A lone tryptophan sits in the mostly helical site on this target, a pyrophosphatase from Pseudomonadota, along with other aromatic rings and many charged side chains. The binder is a nanobody. Every structure and effect on binding described here is computed, not measured.

Target sequence: MTLDEAADHCEQAWSSYAKRHGIRRDFNAFYLLKMQEELGELTRRYLEMTGGEYATKDGDALRKKFEGDCASVIGNALILARHFGVDITSKILEKFPAE

Starting nanobody: EVQLQESGGGLVQAGGSLRLSCAASGRTFDIRDMGWFRQAPGKEREFVAEIYLRIGVIYYADSVKGRFTISRDNAKNTVYLQMNSLKPEDTAVYYCAAVEESFADFDYWGQGTQVTVSS

Here is the predicted structure of the unmutated complex.
């Protein structure tokens, strides 16, 4: 799966959800707010894995949730990029040069 | 491990108002979004309203926009649906729902509360 294919997949999931809920996708700040939310969730999961507030779950379940939270951060960043028309592949090459 | 309990349903005349409540208990800190759905006899369950609890964004179905208001009580793990200008078409069992994953189908459902709007 290429990055563009992953972005298409993530955007389709969001569009399908928006359609089912009658959501008009005209609140632009939503995508920034979702990025902040997803990063907060990833952080909380890491603290659960290392500090154990919810230690009654087994370590495999927490690890799986942490990996899912990583995917959620990336997926929502791709949705944001598509919403604002950002060519994210080009920008990654520009911001992280090989040399 | 999340339990949802609706209350506030009943019989009301057209043009009237009702306020539904949904109290969440259990591991509520995992809940990202909460919402209201309804199901009339012989019809599919339909979306009414949802709130993204952590960021405060709210969405409504077109059929209720301007008449219904979803809100929350930050201190009580409780979500409300204020229903104004009720119509007979609003007659349904109203369900509270909650989800742990963004953009996913809702995982937790209450038992429902009946709302009946007479003409």
């Amino acid at each position: 799966m290429t990055l563009d294919e992953a972005a298409d997949h993530c955007e389709q999931a969001w569009s399908s959800y928006a359609k089912r809920h009658g959501i008009r996708r005209d609140f632009n700040a939503f995508y920034l707010l979702k990025m902040q939310e997803e990063l907060g969730e990833l952080t909380r999961r890491y603290l659960e894995m290392t500090g154990g507030e919810y230690a009654t779950k087994d370590g495999d379940a927490l690890r799986k949730k942490f990996e899912g939270d990583c995917a959620s951060v990336i997926g929502n960043a791709l949705i944001l990029a598509r919403h604002f028309g950002v060519d994210i592949t080009s920008k990654i090459l520009e911001k992280f040069p090989a040399e | 491990e999340v339990q949802l309990q609706e209350s506030g349903g009943g019989l009301v005349q057209a043009g009237g108002s009702l306020r539904l409540s949904c109290a969440a208990s259990g591991r509520t800190f995992d809940i990202r979004d909460m919402g209201w759905f309804r199901q009339a006899p012989g019809k599919e369950r339909e979306f009414v309203a949802e709130i993204y609890l952590r960021i405060g964004v709210i969405y409504y179905a077109d059929s209720v926009k301007g008449r219904f208001t979803i809100s929350r009580d930050n201190a009580k793990n409780t979500v409300y649906l204020q229903m104004n200008s009720l119509k007979p078409e609003d007659t349904a069992v109203y369900y509270c729902a909650a989800v742990e994953e963004s953009f996913a189908d809702f995982d937790y459902w209450g038992q429902g509360t009946q709302v009946t709007v007479s003409s």

Numbering runs sequentially along each chain, not by an antibody scheme. Mutated residues are the nanobody's, and the residues they touch are the target's. Each step builds on the best design so far and is compared with it.

## Step 1

Problem: In CDR2, Y52 rests against F30 and K34, and Y59 against I23. Is the variant with Y to R at position 52 and Y to L at 59 predicted to bind more strongly?

Solution: No, it appears to bind more weakly. No reliable pose emerges, perhaps because arginine brings positive charge near target K34.

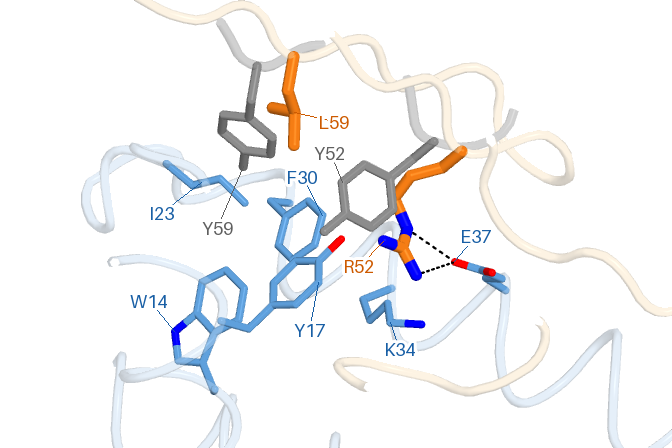
Y to R at 52 and Y to L at 59, old side chains gray and new orange, with target residues including I23, F30 and K34 in blue. In every panel, a dashed line is a polar contact in that particular model; the text counts only contacts that most of the models share.

## Step 2

Problem: In CDR3, F103 nestles among W14, Y17, F30 and K34, while A104 grazes Y17. How do F to L at position 103, A to P at 104 and Y to F at 52 change predicted affinity?

Solution: They probably lower it greatly. The pose is uncertain, but leucine may underfill the aromatic pocket, and proline may distort the loop.

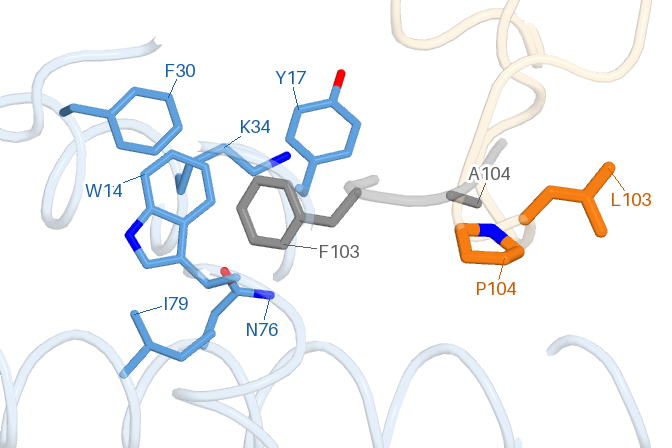
F to L at 103 and A to P at 104, overlaid on the earlier pose near target W14 and Y17.

## Step 3

Problem: R32 in CDR1 forms salt bridges with E37 and E38, and E50 in CDR2 hydrogen-bonds to Y17 and H21. Do R to Y at position 32, E to L at 50 and F to V at 103 improve binding, or are they a liability?

Solution: They are a predicted liability. No dependable placement results, possibly because polar anchors and a pocket-filling ring vanish together.

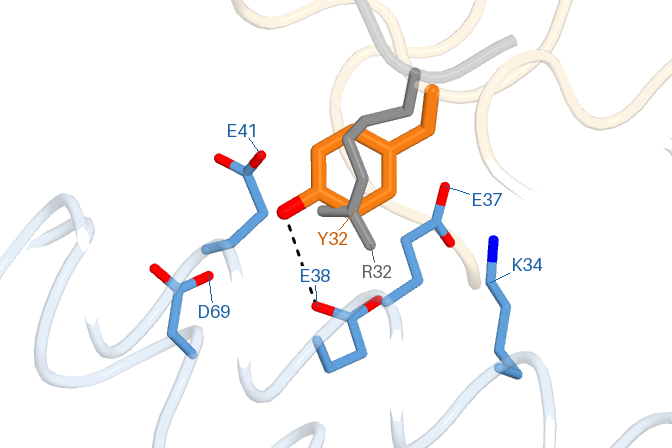
R to Y at 32, near target E37, E38 and E41.

## Step 4

Problem: V57 in CDR2 touches F27 and F30, and F103 occupies the W14 pocket. Are V to L at position 57 and F to V at 103 predicted to strengthen binding?

Solution: No, binding appears weaker. The contacts are unresolved, though valine may be too short for that pocket.

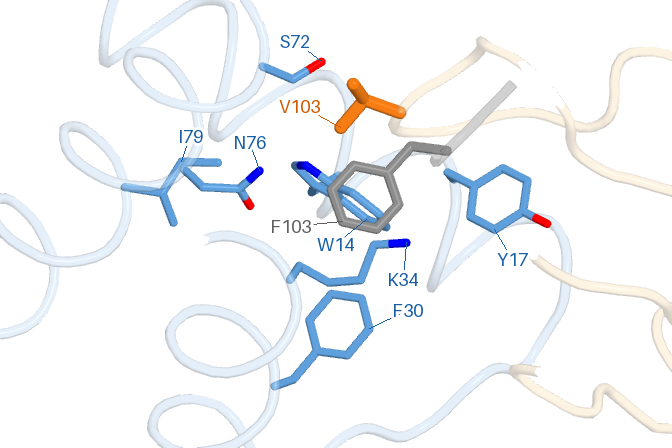
F to V at 103, near target W14, Y17 and F30.

## Step 5

Problem: Y52 and F103 both touch F30 and K34, and Y59 covers I23. How do Y to P at position 52, Y to I at 59 and F to Y at 103 change predicted affinity?

Solution: They probably lower it. Proline could disturb the CDR2 backbone, but there is no trustworthy pose to check.

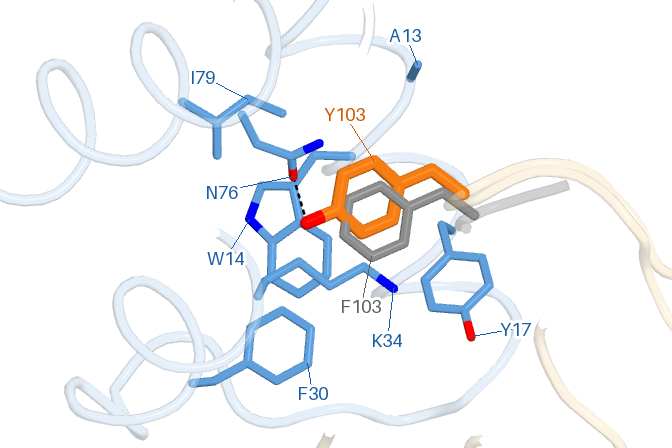
F to Y at 103, near target W14, Y17 and N76.

## Step 6

Problem: S102 in CDR3 hydrogen-bonds to K34 and E38, and Y52 also meets K34. Do Y to S at position 52 and S to T at 102 help binding or hinder it?

Solution: They are predicted to hinder it. The arrangement is unclear, and either the lost ring or the added methyl group could be responsible.

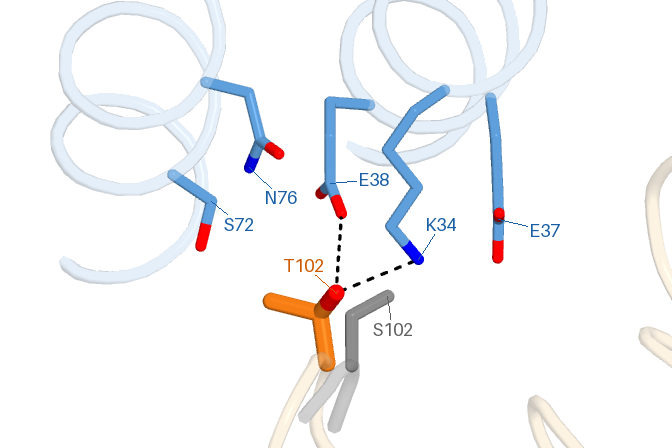
S to T at 102, near target K34 and E38.

## Step 7

Problem: R32 pairs with E37 and E38, R54 pairs with E41, and V57 touches F27 and F30. Are R to K at position 32, R to N at 54 and V to L at 57 predicted to strengthen binding?

Solution: No, it appears far weaker, so the starting design still stands. No convincing pose forms, perhaps because the hold on the target's glutamates loosens.

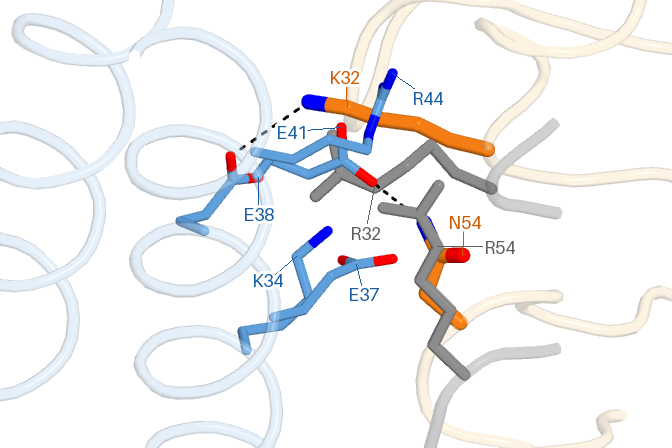
R to K at 32 and R to N at 54, near target E37, E38 and E41.

## Step 8

Problem: Y52 and F103 share F30 and K34 as partners. How do Y to F at position 52 and F to Y at 103 change predicted affinity?

Solution: They probably raise it, and both carry forward. F52 keeps only F30, while Y103 leaves F30, reaches I79 and hydrogen-bonds to N76. Its hydroxyl plausibly suits this polar spot in an oily pocket, though neither mutation is tested alone. Each appeared earlier in a losing combination, so companions matter.

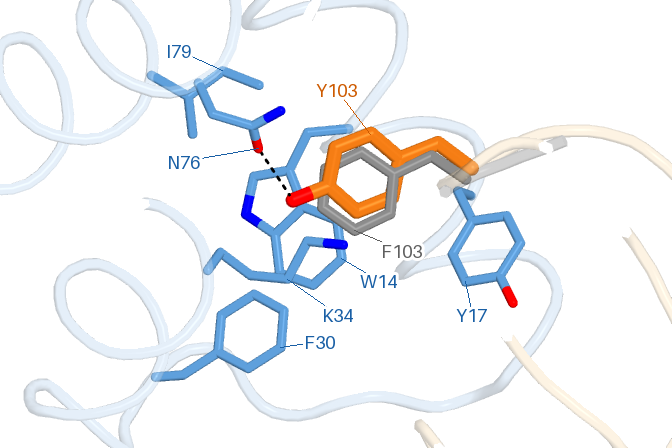
F to Y at 103, near target W14, N76 and I79.

## Step 9

Problem: F29 in CDR1 brushes R44, R54 meets E37 and E41, and F106 in CDR3 skims Y17 and H21. Do F to Y at position 29, R to K at 54 and F to I at 106 improve binding, or are they a liability?

Solution: They improve predicted binding and are kept. Y29 settles against R44, K54 preserves the E41 salt bridge, and I106 only grazes H21. Nanobody E50 now leans on H21, so closer packing may contribute.

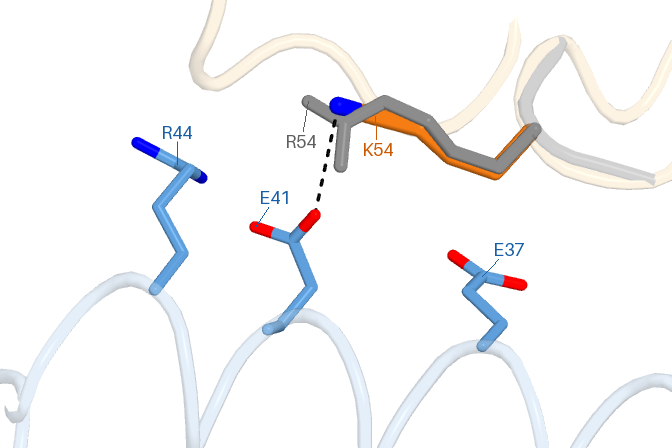
R to K at 54, near target E37, E41 and R44.

## Step 10

Problem: In CDR1, R27 lies near the similarly charged K65, and D30 forms salt bridges with R44, R45 and K65. E50 bonds to Y17 and H21. Are R to E at position 27, D to Y at 30 and E to D at 50 predicted to strengthen binding?

Solution: No, it appears weaker. E27 finds no steady partner, Y30 trades salt bridges for hydrogen bonds to R45 and E48, and the shorter D50 misses H21. These losses seem to outweigh new CDR3 backbone bonds to R20.

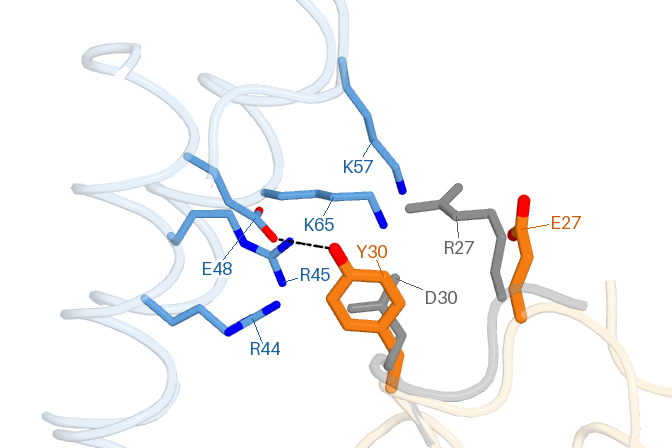
D to Y at 30 and R to E at 27, near target R44, R45 and K65.

## Step 11

Problem: I55 in CDR2 lies against F30, L33, K34 and E37, Y103 bonds to N76, and I106 grazes H21. How do I to N at position 55, Y to F at 103 and I to S at 106 change predicted affinity?

Solution: They probably lower it sharply. The pose is unreliable, but losing hydrophobic bulk and the hydroxyl for N76 could both matter.

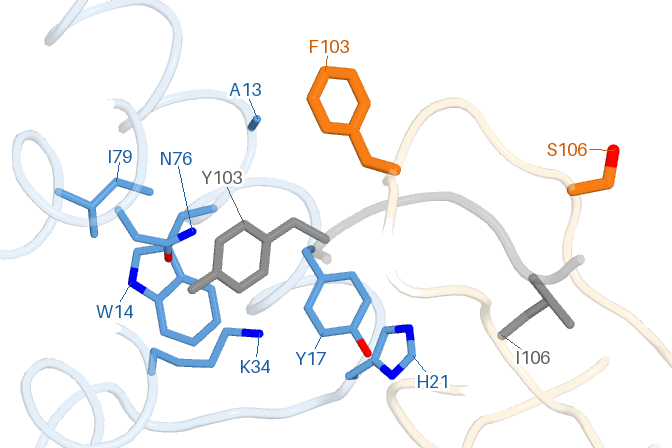
Y to F at 103 and I to S at 106, overlaid on the earlier pose near target H21 and N76.

## Step 12

Problem: D33 brushes Y17, Y59 covers I23, and D105 in CDR3 pairs with R20. Do D to E at position 33, Y to H at 59 and D to G at 105 improve binding, or are they a liability?

Solution: They are a predicted liability. E33 hydrogen-bonds to Y17 and H59 retains I23. The cost may lie in the missing R20 salt bridge and looser packing by nanobody Y103.

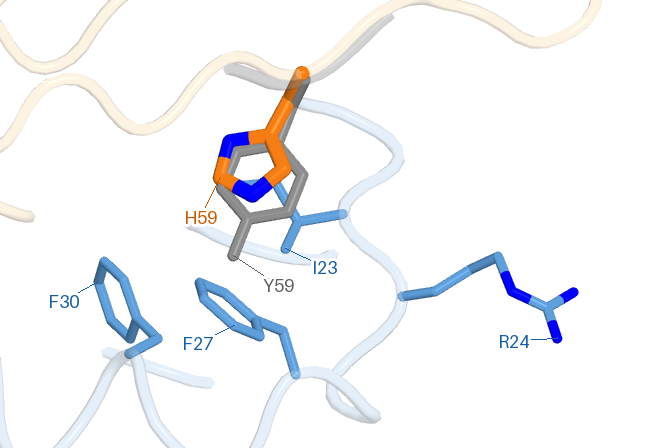
Y to H at 59, near target I23 and F27.

## Step 13

Problem: E50 bonds to Y17 and H21, and I55 spans F30, L33, K34 and E37. Are E to I at position 50 and I to L at 55 predicted to strengthen binding?

Solution: No, it appears much weaker. I50 touches the same partners without hydrogen bonds, while L55 and nanobody V57 both lose F30. Either loss could explain the drop.

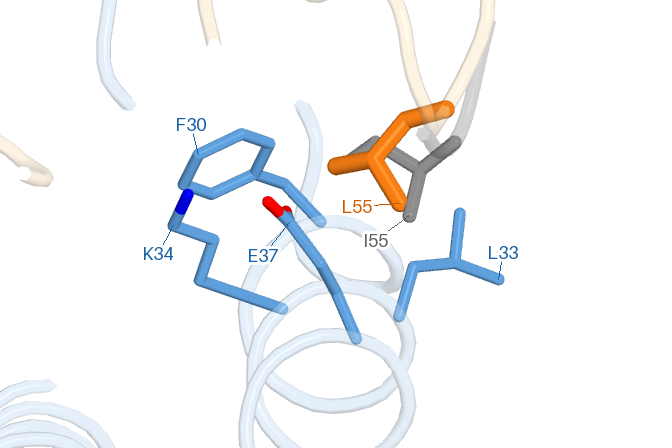
I to L at 55, near target F30 and L33.

## Step 14

Problem: A104 skims Y17 and R20, and I106 hardly reaches H21. How do A to H at position 104 and I to F at 106 change predicted affinity?

Solution: They probably raise it, and both stay. H104 merely brushes Y17, while the restored F106 rests on H21. That ring contact may outweigh small losses elsewhere, including nanobody S102's bond to E38.

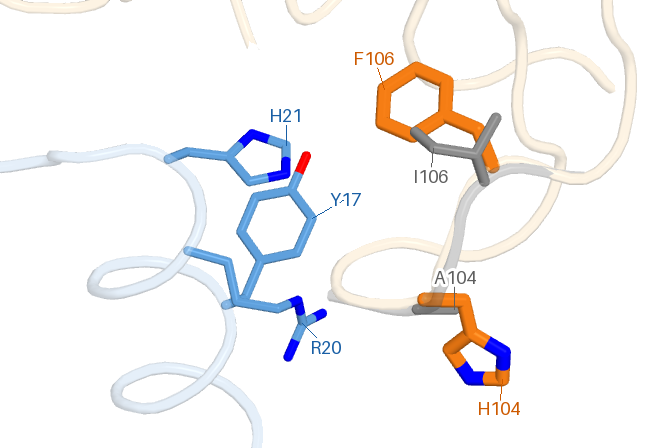
I to F at 106 and A to H at 104, near target Y17, R20 and H21.

## Step 15

Problem: F52 leans on F30, and S102 bonds to K34. Do F to L at position 52 and S to T at 102 help binding or hinder it?

Solution: They are predicted to hinder it severely. T102 keeps the bond and adds packing, but L52 scarcely reaches F30, making the lost ring the likelier cause.

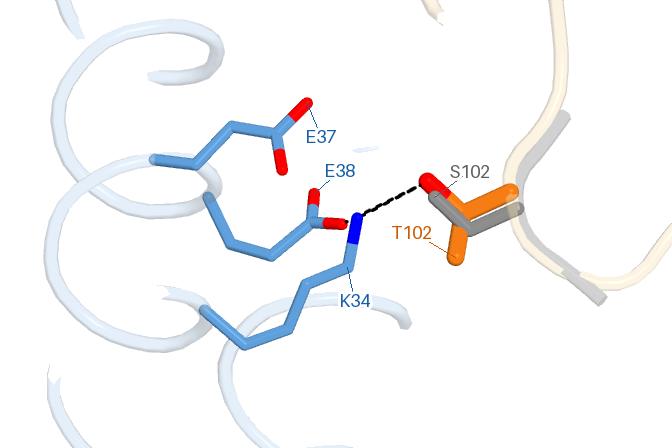
S to T at 102, near target K34, E37 and E38.

## Step 16

Problem: Y29 rests on R44, D33 grazes Y17, and I58 in CDR2 has no lasting contact. Are Y to D at position 29, D to N at 33 and I to T at 58 predicted to strengthen binding?

Solution: Yes, it appears stronger, and all three carry forward. D29 makes a backbone hydrogen bond to R44, N33 bonds to Y17, and nanobody Y103's backbone bonds to R20. Together these may offset repulsion between D29 and target E48.

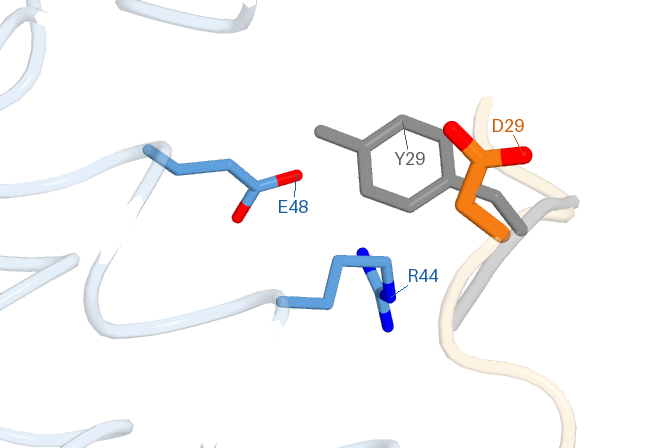
Y to D at 29, near target R44 and E48.

## Step 17

Problem: F52 touches F30, I55 touches F30, L33 and E37, and Y59 covers I23. How do F to W at position 52, I to Y at 55 and Y to M at 59 change predicted affinity?

Solution: They probably lower it greatly. Yet W52 adds packing and a bond to E37, Y55 leaves F30 but bonds to Q36 and the target backbone, and M59 retains I23. The contacts do not readily explain so large a drop.

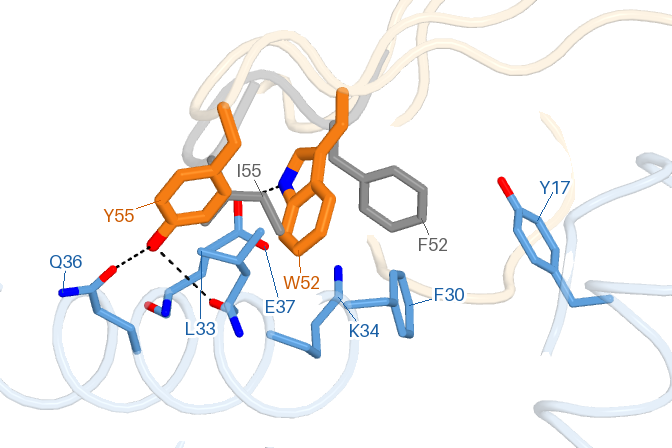
F to W at 52 and I to Y at 55, near target F30, Q36 and E37.

## Step 18

Problem: I55 sits against F30, L33 and E37, and Y59 against I23. Do I to V at position 55 and Y to R at 59 improve binding, or are they a liability?

Solution: They are a serious predicted liability. V55 loses F30 and R59 leaves I23, suggesting that this hydrophobic patch needs covering.

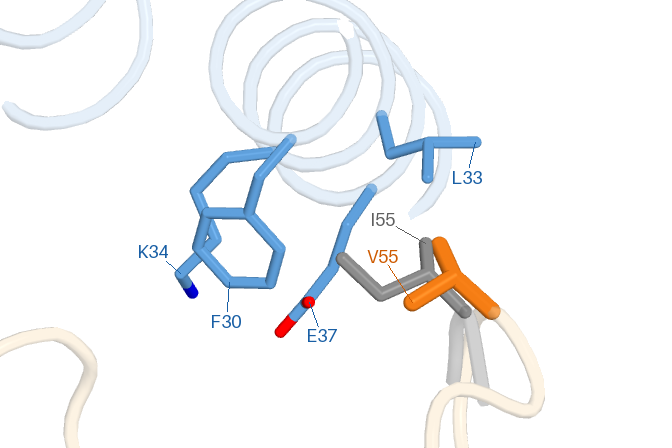
I to V at 55, near target F30, L33 and E37.

## What does this target want?

The best design overall comes from step 16 and is predicted to bind far better than the start. It carries the new residues D29, N33, F52, K54, T58, Y103 and H104.

Final nanobody: EVQLQESGGGLVQAGGSLRLSCAASGRTDDIRNMGWFRQAPGKEREFVAEIFLKIGVTYYADSVKGRFTISRDNAKNTVYLQMNSLKPEDTAVYYCAAVEESYHDFDYWGQGTQVTVSS

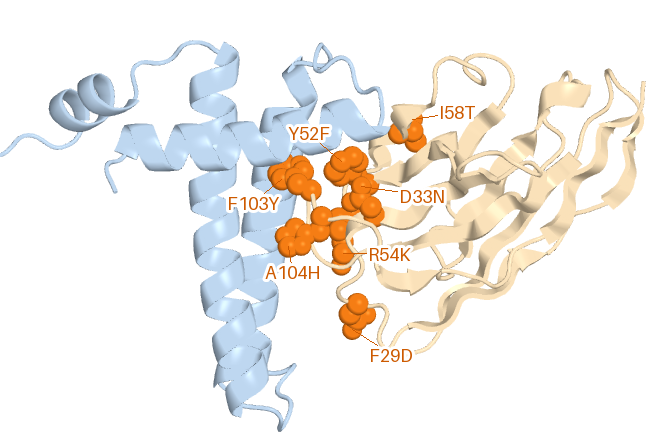
The final complex, with the target pale blue, the nanobody pale orange and side chains that differ from the start as orange spheres.

Mutations always come in groups here, so individual preferences are inferences. The predictions favor tyrosine at nanobody position 103, lying against target W14 and Y17 and bonding to N76. They favor covering target I23, F27, F30 and L33 with nanobody F52, I55, V57 and Y59, and placing a ring at 106 against target H21.

Around that core, they favor complementary polar groups on the nanobody: acids at 30 and 105 facing target arginines, bases at 32 and 54 facing target glutamates, and hydrogen bonds from N33, E50 and S102. They disfavor combinations that remove the ring at 52 or 103, replace I55 or E50, or give up salt bridges.